Case study: a helical minibinder against an ArnR1-like winged helix-turn-helix domain

The target is an ArnR1-like winged helix-turn-helix domain-containing protein from Aeropyrum; the sequence shown may be one domain of it.

Target sequence: MARPVEAVKRLLERWLEGRRRGYVLTLVALRRLEERGEEATVERVREEGLRILERTEGRIDWGVTRDEYTVNMVSSVLRELAESGLVEMVDGGRSIVRYRIARDAEEEFLSSFGHLLQLVRMPK

Starting binder, the first parent: MTEEEMREIAREIGAEGREEYIRAKKEAAERNGRPYDEAEIEAIASALEFLVTFAVLRELERAARRQ

Computed backbone of the complex, before any changes:
């Protein structure tokens, strides 16, 4: 069965850039908030991501710097991940929008991100 | 195309993405004369493989619905 070469190439390029666009860091930050039972608003996800950057400085190349990891970047990343179906928006009516790892992706996400989550837990 | 066929295609493309990331990362480290940590590279590569696999699968599923 033939693949649409051009579309496949664009998807590959887009998601390989995901490290530089903060997709990996943001997903790890989101998961850590979930593990602690904390609300995963844009601001809290960004705060956790900045904490992870500091904690892992020199050990993990996330592809994004502290200066690049703005509220606007995190908001954009979370929206893109929600549009792809990897993340879900949780609207509490009058509450600020919160995010979570999509339930249908959670098992594979944990399997694939498990080693990275373990490295993040290690002390500096 | 069946769901299983779409998953297989997505996994193949995700694996290609993983291999390309690892190659590019090691080449850049060697070009810059910097050491690299294989465990760290593999952990990030696994995360990227998942992202590519997931994205491709969702796009194939959307295309199938338009048929």
């Amino acid at each position: 069965m033939a693949r649409p070469v051009e579309a496949v190439k664009r998807l590959l390029e887009r998601w390989l850039e995901g490290r530089r666009r903060g997709y990996v860091l943001t997903l790890v930050a989101l998961r850590r908030l979930e593990e602690r039972g904390e609300e995963a608003t844009v601001e809290r996800v960004r705060e956790e991501g900045l904490r992870i950057l500091e904690r892992t400085e020199g050990r993990i190349d996330w592809g994004v710097t502290r200066d690049e990891y703005t509220v606007n970047m995190v908001s954009s990343v979370l929206r893109e991940l929600a549009e792809s179906g990897l993340v879900e928006m949780v609207d509490g009516g009058r509450s600020i929008v919160r995010y979570r790892i999509a339930r249908d992706a959670e098992e594979e996400f944990l399997s694939s991100f498990g080693h990275l989550l373990q490295l993040v837990r290690m002390p500096k | 195309m069946t769901e299983e066929e779409m998953r297989e295609i997505a996994r193949e493309i995700g694996a290609e993405g993983r291999e390309e990331y690892i190659r590019a990362k090691k080449e850049a480290a060697e070009r810059n004369g910097r050491p690299y940590d294989e465990a760290e590279i593999e952990a990030i590569a696994s995360a990227l493989e998942f992202l590519v696999t997931f994205a491709v699968l969702r796009e194939l599923e959307r295309a199938a619905r338009r048929q």

Structures and outcomes alike are computed: no measured affinity supports any judgement of binding made here, and each one is a prediction.

1. Two substitutions on the binder's helix 2 open the series: Ala39 to Glu and Phe50 to Leu. In the parent, Ala39 only grazes the target's Leu119, while Phe50 lies against the target's Leu86, Glu108, Phe109, Ser112 and Phe113. The predicted consequence of the pair is strengthened binding, and the variant becomes the new parent. Glu39 now hydrogen-bonds to the target's His115 and also touches Leu119. Leu50 keeps every contact that Phe50 had, and the binder's Leu51 gains the target's Tyr23. The new polar contact at 39 may help, but the two changes are not separated.

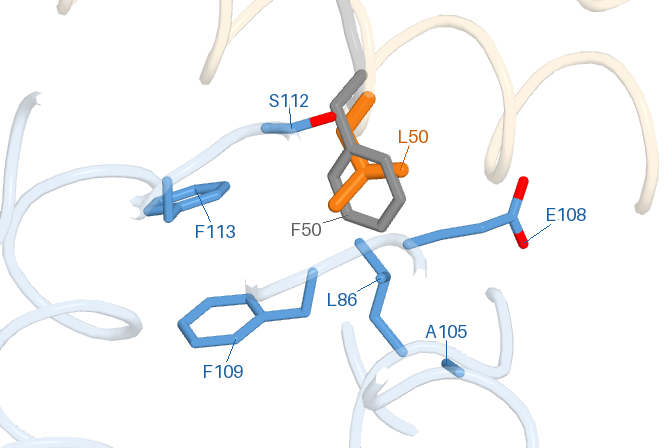
Phe50 to Leu in the binder, with the target's Leu86, Ala105, Glu108, Phe109, Ser112 and Phe113; the old side chain is gray, the new one orange and the target's residues blue. Only one of the repeated predictions is pictured each time, with dashes for its possible hydrogen bonds; the description keeps to bonds found in a majority of the models.

2. Ile44 to Met is joined by Arg58 to Lys, both on helix 2. Ile44 rests on the target's Ile60 and Leu116; Arg58 touches the target's Ser84 and hydrogen-bonds to its backbone. This variant binds the target about equally, probably, and the parent stays. Met44 keeps Leu116, gives up Ile60 and reaches Val24 and Trp62, while Lys58 moves to the target's Glu83. Both exchanges conserve character, nonpolar for nonpolar and positive for positive, which may be why little changes.

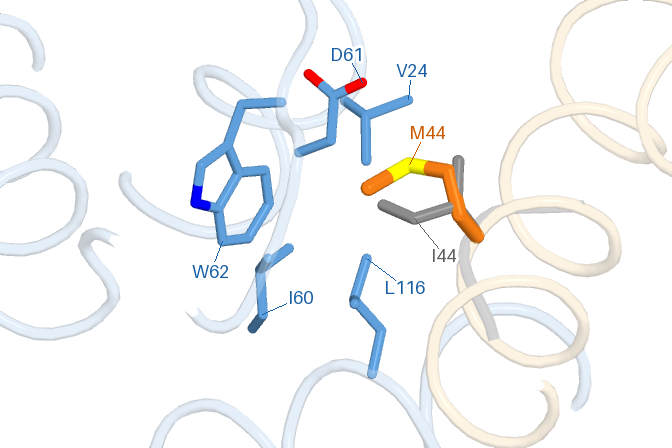
Ile44 to Met in the binder, with the target's Val24, Ile60, Asp61, Trp62 and Leu116.

3. Three substitutions come together: Glu20 to Tyr on helix 1, and Leu51 to Ile and Phe54 to Glu on helix 2. Glu20 has no steady contact. Leu51 sits among the target's Trp15, Tyr23, Val24, Leu27 and Leu86, and Phe54 covers Ser84, Gly85, Leu86, Ala105 and Glu108. The set likely makes the binder much looser than the parent, which is kept. The model offers no reliable placement for the variant, so new contacts cannot be read. A plausible contributor is the charge at 54, which replaces an aromatic ring beside nonpolar Leu86 and acidic Glu108.

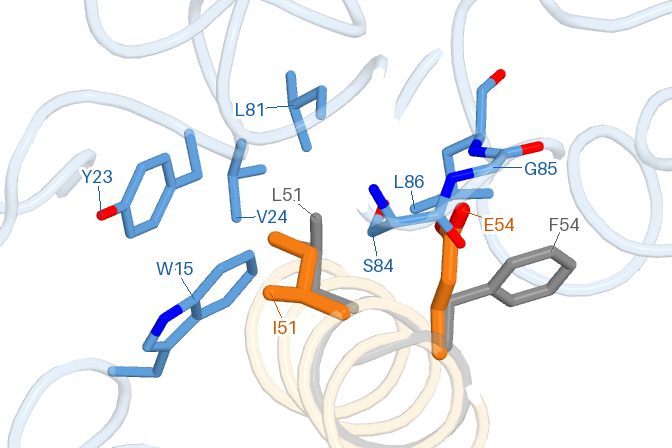
Leu51 to Ile and Phe54 to Glu, the variant laid onto the parent's pose, with the target's Trp15, Tyr23, Val24, Leu81, Ser84, Gly85 and Leu86.

4. Glu40 to Gln and Ala55 to Val both fall on helix 2. Glu40 lies on the target's Ile60 and hydrogen-bonds to the backbone of Asp61; Ala55 touches Leu11. The variant is likely on par with the parent, which is retained. Gln40 reproduces both contacts of Glu40. Val55 meets the target's Trp15 instead of Leu11, and the binder's Leu51 loses Leu27. Glutamine matches glutamate in length and can still hydrogen-bond, so the negative charge at 40 seems dispensable.

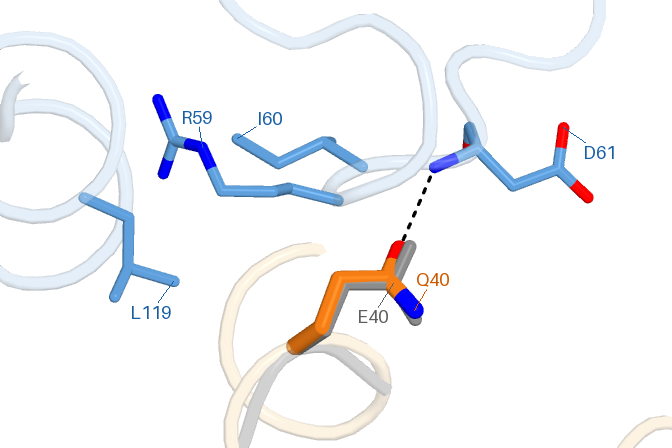
Glu40 to Gln in the binder, with the target's Arg59, Ile60, Asp61 and Leu119.

5. Here Ile9 on helix 1 becomes Asp, and on helix 2 Ile44 becomes Val and Leu51 becomes Asp. Ile9 has no steady contact, Ile44 touches the target's Ile60 and Leu116, and Leu51 fills the space by Trp15, Tyr23, Val24, Leu27 and Leu86. Against the target, the three together make for a much worse binder, by prediction, and none is kept. No dependable pose emerges. The likeliest strain is at 51, where a charged side chain would face largely nonpolar surroundings, though the other two changes may contribute.

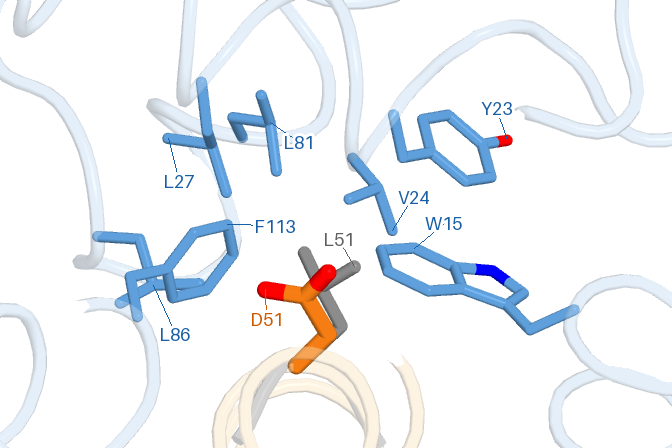
Leu51 to Asp, the variant laid onto the parent's pose, with the target's Trp15, Tyr23, Val24, Leu27, Leu81, Leu86 and Phe113.

6. Helix 2 takes three substitutions: Glu40 to Asp, Leu50 to Gln and Phe54 to Tyr. Glu40 holds the target's Ile60 and the backbone of Asp61. Leu50 touches Leu86, Glu108, Phe109, Ser112 and Phe113, and Phe54 covers Ser84, Gly85, Leu86, Ala105 and Glu108. The predicted consequence is severely weakened binding, so the parent is unchanged. Asp40 keeps Ile60 but not the hydrogen bond, Gln50 keeps only Ser112 and Phe113, and Tyr54 loses Ser84 and Glu108. All three sites lose contacts, and a polar side chain at 50 suits the nonpolar neighbours poorly; the shares cannot be divided.

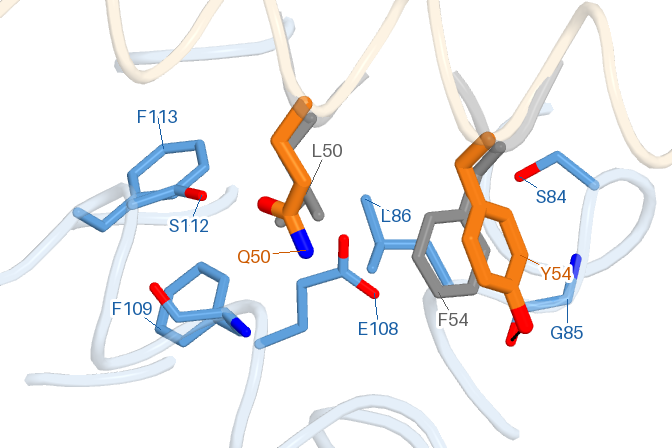
Phe54 to Tyr and Leu50 to Gln in the binder, with the target's Ser84, Gly85, Leu86, Glu108, Phe109, Ser112 and Phe113.

7. Ala24 to Ile on helix 1 accompanies Leu48 to Asn and Phe54 to Thr on helix 2. Ala24 has no steady contact, Leu48 touches the target's Val24, and Phe54 covers the Ser84 to Leu86 stretch with Ala105 and Glu108. This variant binds the target far worse, probably, and is set aside. The binder is modelled in a different pose, in which none of the three new residues has a steady target contact. Losing the large nonpolar ring at 54 may be part of the cause, but the shift in pose prevents a site-by-site account.

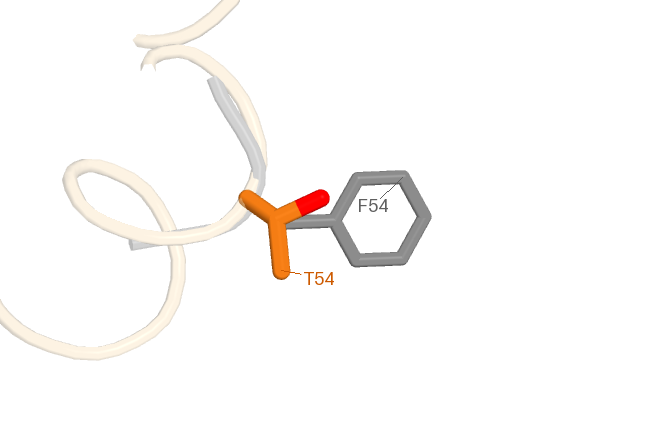
Phe54 to Thr, with the old binder laid onto the new pose; no target residue is close enough to be drawn.

8. The next variant carries Ser46 to Gln, Leu51 to Lys and Ala55 to Glu, all on helix 2. Ser46 just brushes the target's Ser112, Leu51 sits among Trp15, Tyr23, Val24, Leu27 and Leu86, and Ala55 touches Leu11. The changes likely make the binder much looser than the parent, which remains in place. The model again gives no trustworthy arrangement. Two charged side chains now stand where nonpolar ones met mostly nonpolar target residues, a probable but unseparated cause.

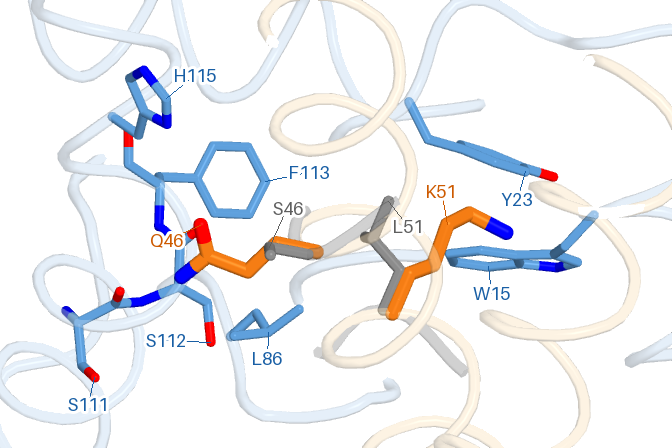
Leu51 to Lys and Ser46 to Gln, the variant laid onto the parent's pose, with the target's Trp15, Tyr23, Leu86, Ser111, Ser112, Phe113 and His115.

9. Glu40 to Asn is paired with Glu59 to Leu, both on helix 2. Glu40 makes its usual contacts with the target's Ile60 and the backbone of Asp61; Glu59 has no steady contact. The variant is likely a poorer binder than the parent and is not adopted. Asn40 hydrogen-bonds to the backbone of the target's Arg59 instead and loses Ile60, while Leu59 gains Ala7. The shorter side chain at 40 may account for the loss, since the new contact at 59 does not make up for it.

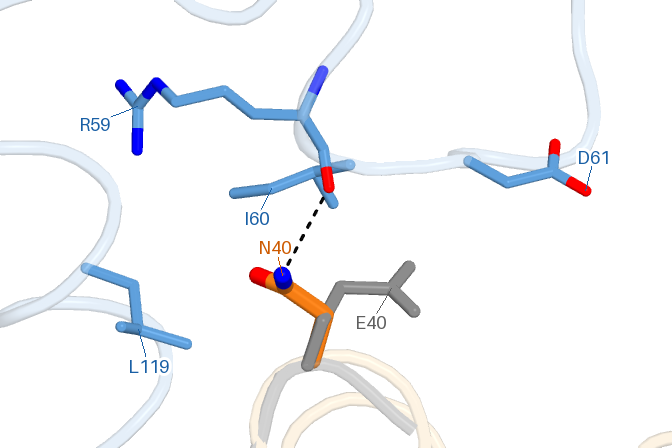
Glu40 to Asn in the binder, with the target's Arg59, Ile60, Asp61 and Leu119.

10. Ser46 to Asp, Ala55 to Met and Val56 to Ala are made together on helix 2. Ser46 brushes the target's Ser112, Ala55 touches Leu11, and Val56 touches Val8. Against the target, this set makes for a better binder, by prediction, and all three residues pass into the new parent. Asp46 still only brushes Ser112. Met55 reaches Tyr23, Ala56 has no steady contact, and the binder's Leu51 loses Leu27. The longer nonpolar side chain at 55 is a reasonable source of the gain, but the contacts do not settle it.

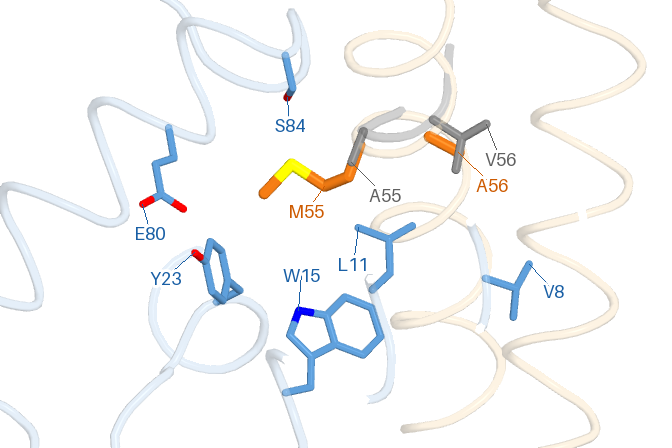
Ala55 to Met and Val56 to Ala in the binder, with the target's Val8, Leu11, Trp15, Tyr23, Glu80 and Ser84.

11. On helix 2, Ala43 becomes Glu, Ala47 becomes Val and Met55 becomes Leu. Ala43 lies against the target's His115 and Leu116, Ala47 against Val24 and Phe113, and Met55 against Tyr23. The predicted consequence is binding weakened by a wide margin, and the parent stands. No reliable pose is available for the new side chains. Larger residues at 43 and 47, one of them charged, may not fit where small alanines touch the target.

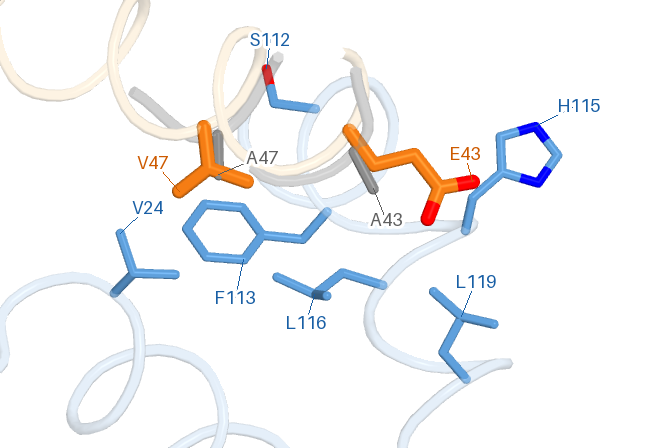
Ala47 to Val and Ala43 to Glu in the binder, with the target's Val24, Ser112, Phe113, His115, Leu116 and Leu119.

12. Tyr21 to Gln on helix 1 is combined with Glu40 to Asp on helix 2. Tyr21 lightly touches the target's Asp61; Glu40 lies on Ile60 and hydrogen-bonds to the backbone of Asp61. The variant binds the target much worse, probably, and neither change is kept. Gln21 makes only a light contact with Arg20, and Asp40 only light ones with Arg59 and Leu119. Aspartate has the charge of glutamate but is shorter, so reach may matter at 40; the part played by Tyr21 remains open.

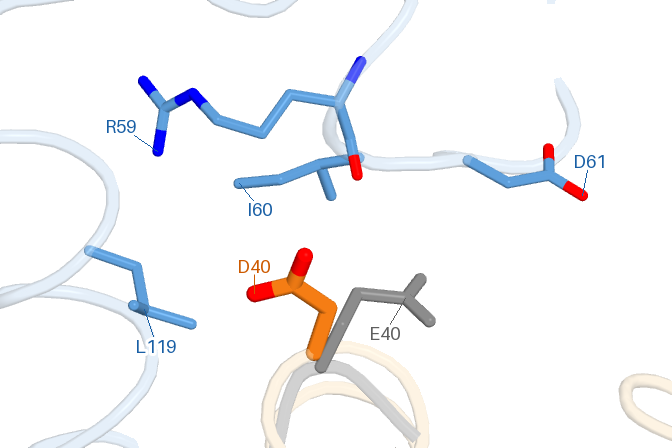
Glu40 to Asp in the binder, with the target's Arg59, Ile60, Asp61 and Leu119.

13. Ile13 to Thr on helix 1 is tried with Val52 to Phe on helix 2. Ile13 rests on the target's Val8, and Val52 just reaches Trp15. The two likely make the binder neither tighter nor looser than the parent, which is kept. Thr13 still touches Val8, and Phe52 lies on Leu12 and Trp15. The added aromatic contact may offset a less nonpolar residue at 13, or neither site may weigh much.

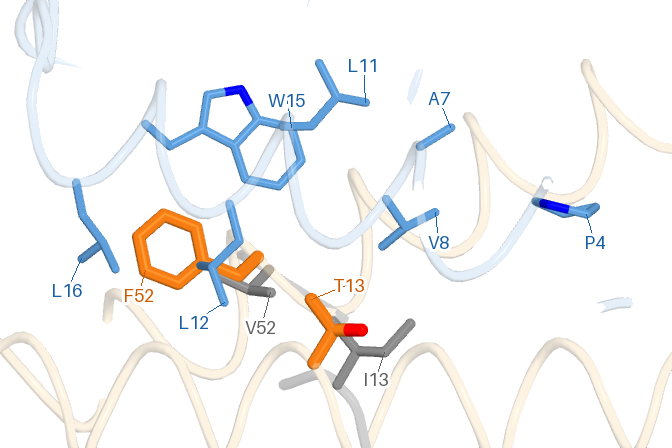
Ile13 to Thr and Val52 to Phe in the binder, with the target's Pro4, Ala7, Val8, Leu11, Leu12, Trp15 and Leu16.

14. Asp46 to Asn and Ala63 to Asn are both on helix 2. Asp46 brushes the target's Ser112; Ala63 has no steady contact. The variant is likely on par with the parent, and the parent is retained. Asn46 still brushes Ser112, and Asn63 gains Pro4. The binder's Arg58 exchanges its salt bridge with the target's Glu83 for a hydrogen bond to that residue's backbone. Both sites have slight contact at the outset, which fits the small effect.

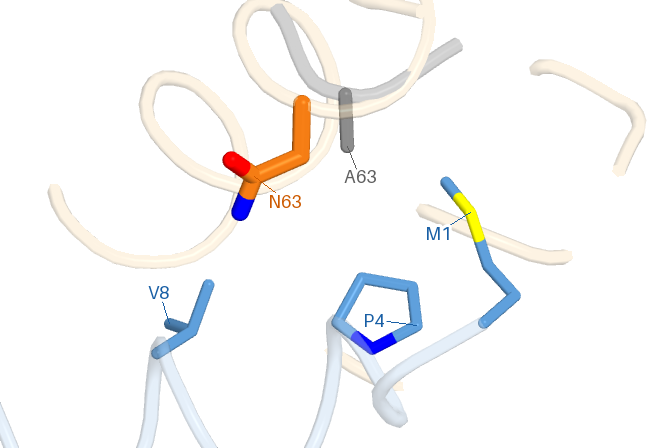
Ala63 to Asn in the binder, with the target's Met1, Pro4 and Val8.

15. Three aromatic residues enter helix 2: Glu40 to Trp, Ala43 to Phe and Phe54 to Trp. Glu40 holds Ile60 and the backbone of Asp61 on the target, Ala43 touches His115 and Leu116, and Phe54 covers Ser84, Gly85, Leu86 and Ala105. Against the target, the trio makes for a worse binder, by prediction, and is not carried on. Trp40 touches Ile60 and Asp61 without the hydrogen bond, Phe43 adds Leu119, and Trp54 loses Ser84 but hydrogen-bonds to Glu108. The binder's Glu39 loses its contacts with His115 and Leu119. Bulk may be displacing Glu39, so that added contacts come at a price.

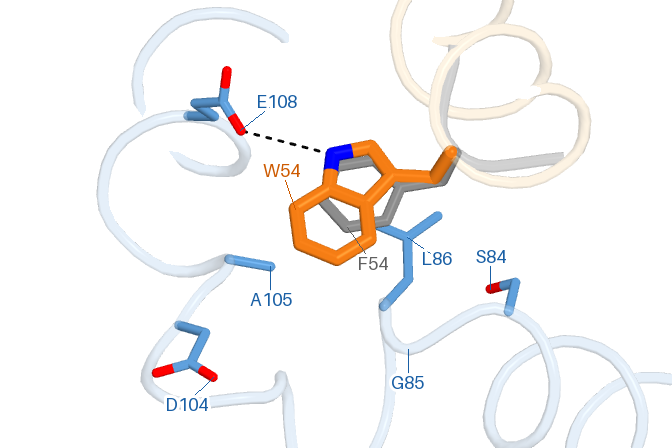
Phe54 to Trp in the binder, with the target's Ser84, Gly85, Leu86, Asp104, Ala105 and Glu108.

16. Leu51 to Glu and Ala56 to Asp are placed on helix 2. Leu51 now touches the target's Trp15 and Tyr23, and Ala56 has no steady contact. The predicted consequence is drastically weakened binding, and the parent is left as it is. The modelled pose is too uncertain to yield contacts. Negative charge beside aromatic residues at 51 is the likelier fault, though Asp56 is not excluded.

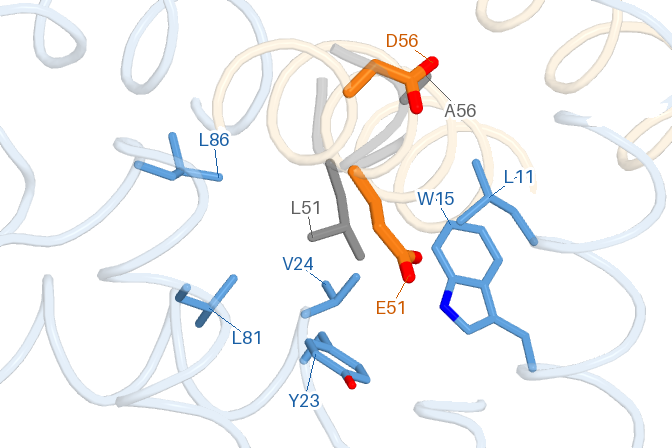
Leu51 to Glu and Ala56 to Asp, the variant laid onto the parent's pose, with the target's Leu11, Trp15, Tyr23, Val24, Leu81 and Leu86.

17. Ile9 to Ala and Glu20 to Asp on helix 1 are joined by Ala63 to Glu on helix 2. Ile9 brushes the target's Met1; the other two have no steady contact. This variant binds the target about equally, probably, so the parent does not change. Ala9 brushes Val5, Glu63 brushes Pro4, Asp20 remains without contact, and the binder's own Met1 gains Val5. These sites appear to lie at the margin of the interface.

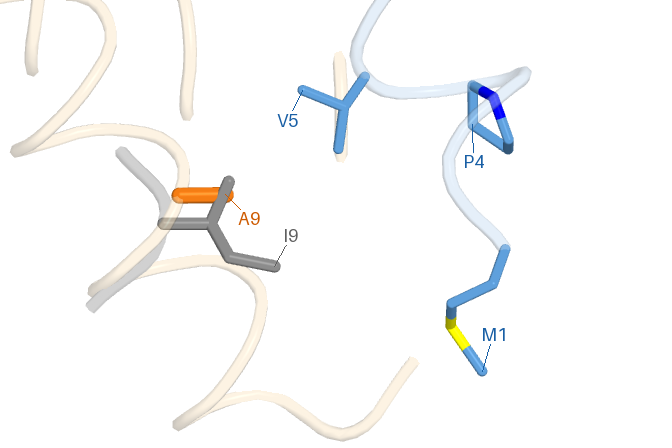
Ile9 to Ala in the binder, with the target's Met1, Pro4 and Val5.

18. Glu39 to His and Asp46 to Asn are on helix 2. Glu39 hydrogen-bonds to the target's His115 and touches Leu119; Asp46 brushes Ser112. The pair likely makes the binder neither tighter nor looser than the parent, which stays. His39 still touches His115 but loses the hydrogen bond and Leu119, while Asn46 brushes Ser112 as before. The hydrogen bond at 39 therefore seems helpful at most, not essential.

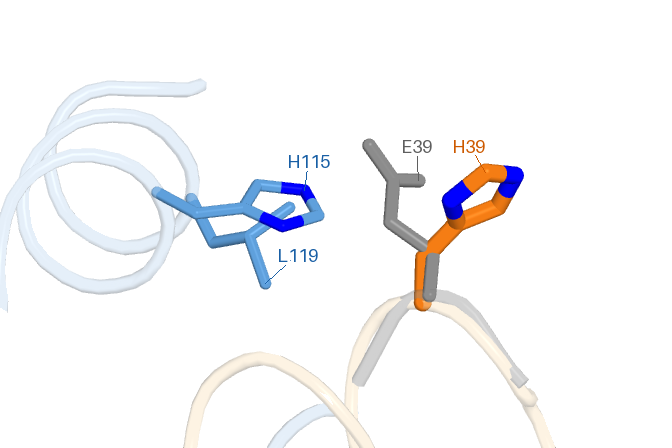
Glu39 to His in the binder, with the target's His115 and Leu119.

19. Leu48 to Ser and Val52 to Trp are again on helix 2. Leu48 lies on the target's Val24, and Val52 just reaches Trp15. The variant is likely on par with the parent and is not carried forward. Ser48 barely meets Val24, Trp52 lies on Leu12, Trp15 and Leu16, and the binder's Leu51 loses Trp15. The large aromatic surface at 52 may compensate for what is lost at 48 and 51.

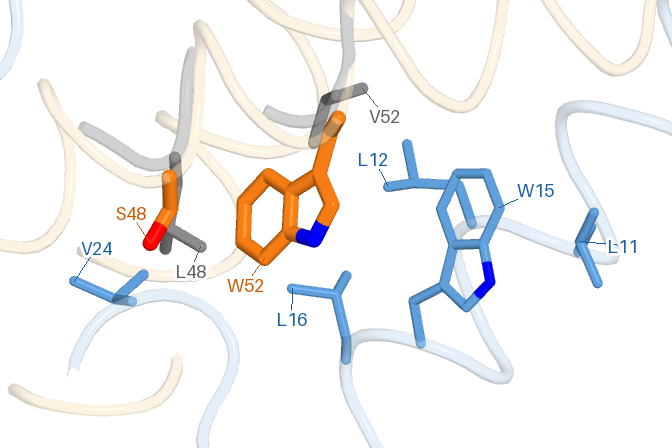
Val52 to Trp and Leu48 to Ser in the binder, with the target's Leu11, Leu12, Trp15, Leu16 and Val24.

The best design overall is the parent set by variant 10. It carries Glu39, Asp46, Leu50, Met55 and Ala56, and is predicted to bind far better than the starting binder.

Final sequence: MTEEEMREIAREIGAEGREEYIRAKKEAAERNGRPYDEEEIEAIADALELLVTFMALRELERAARRQ

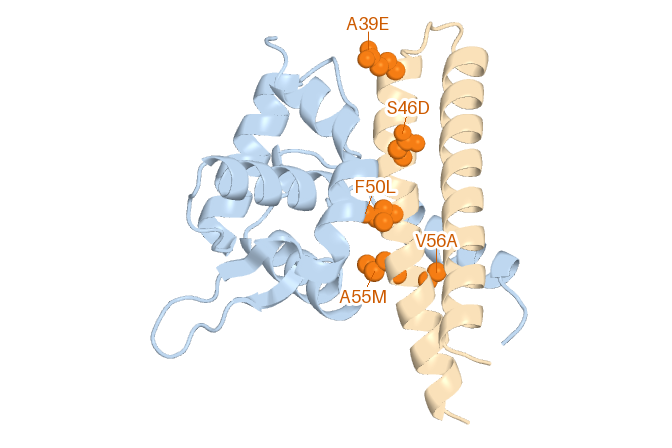
The whole final complex, target pale blue and binder pale orange, with the side chains that differ from the start as orange spheres.

What this target wants from a binder

The predictions favor a helix 2 with a nonpolar face. Position 51 meets the target's Trp15 and Tyr23 and calls for leucine: Asp, Lys and Glu there all occur in variants that fall far behind, though always with companions. Position 54, over Ser84 to Leu86 and Ala105, favors phenylalanine; sets containing Tyr, Trp, Thr or Glu all do worse. Position 50 accepts leucine against Leu86, Phe109 and Phe113, while glutamine appears only in a much weaker set.

Position 40 needs length and a hydrogen-bonding end to reach the backbone of Asp61. Glu and Gln serve; Asp, Asn and Trp come only in poorer variants. Positions 43 and 47 appear to prefer small alanine, on evidence that is mixed with other changes. Position 44 takes Ile or Met, and 55 takes Ala, Val or, in the best design, Met.

Positively charged residues suit the acidic spots: Lys25 pairs with the target's Asp61, and Arg58 and Arg62 with Glu83. Of these only Arg58 is varied, and lysine is tolerated there. Positions 9, 39, 46, 52 and 63 look forgiving, although Asp at 9 appears in one failed set. What the predictions most advise against is charge at 51 or 54, a shortened side chain at 40, and bulk or charge at 43.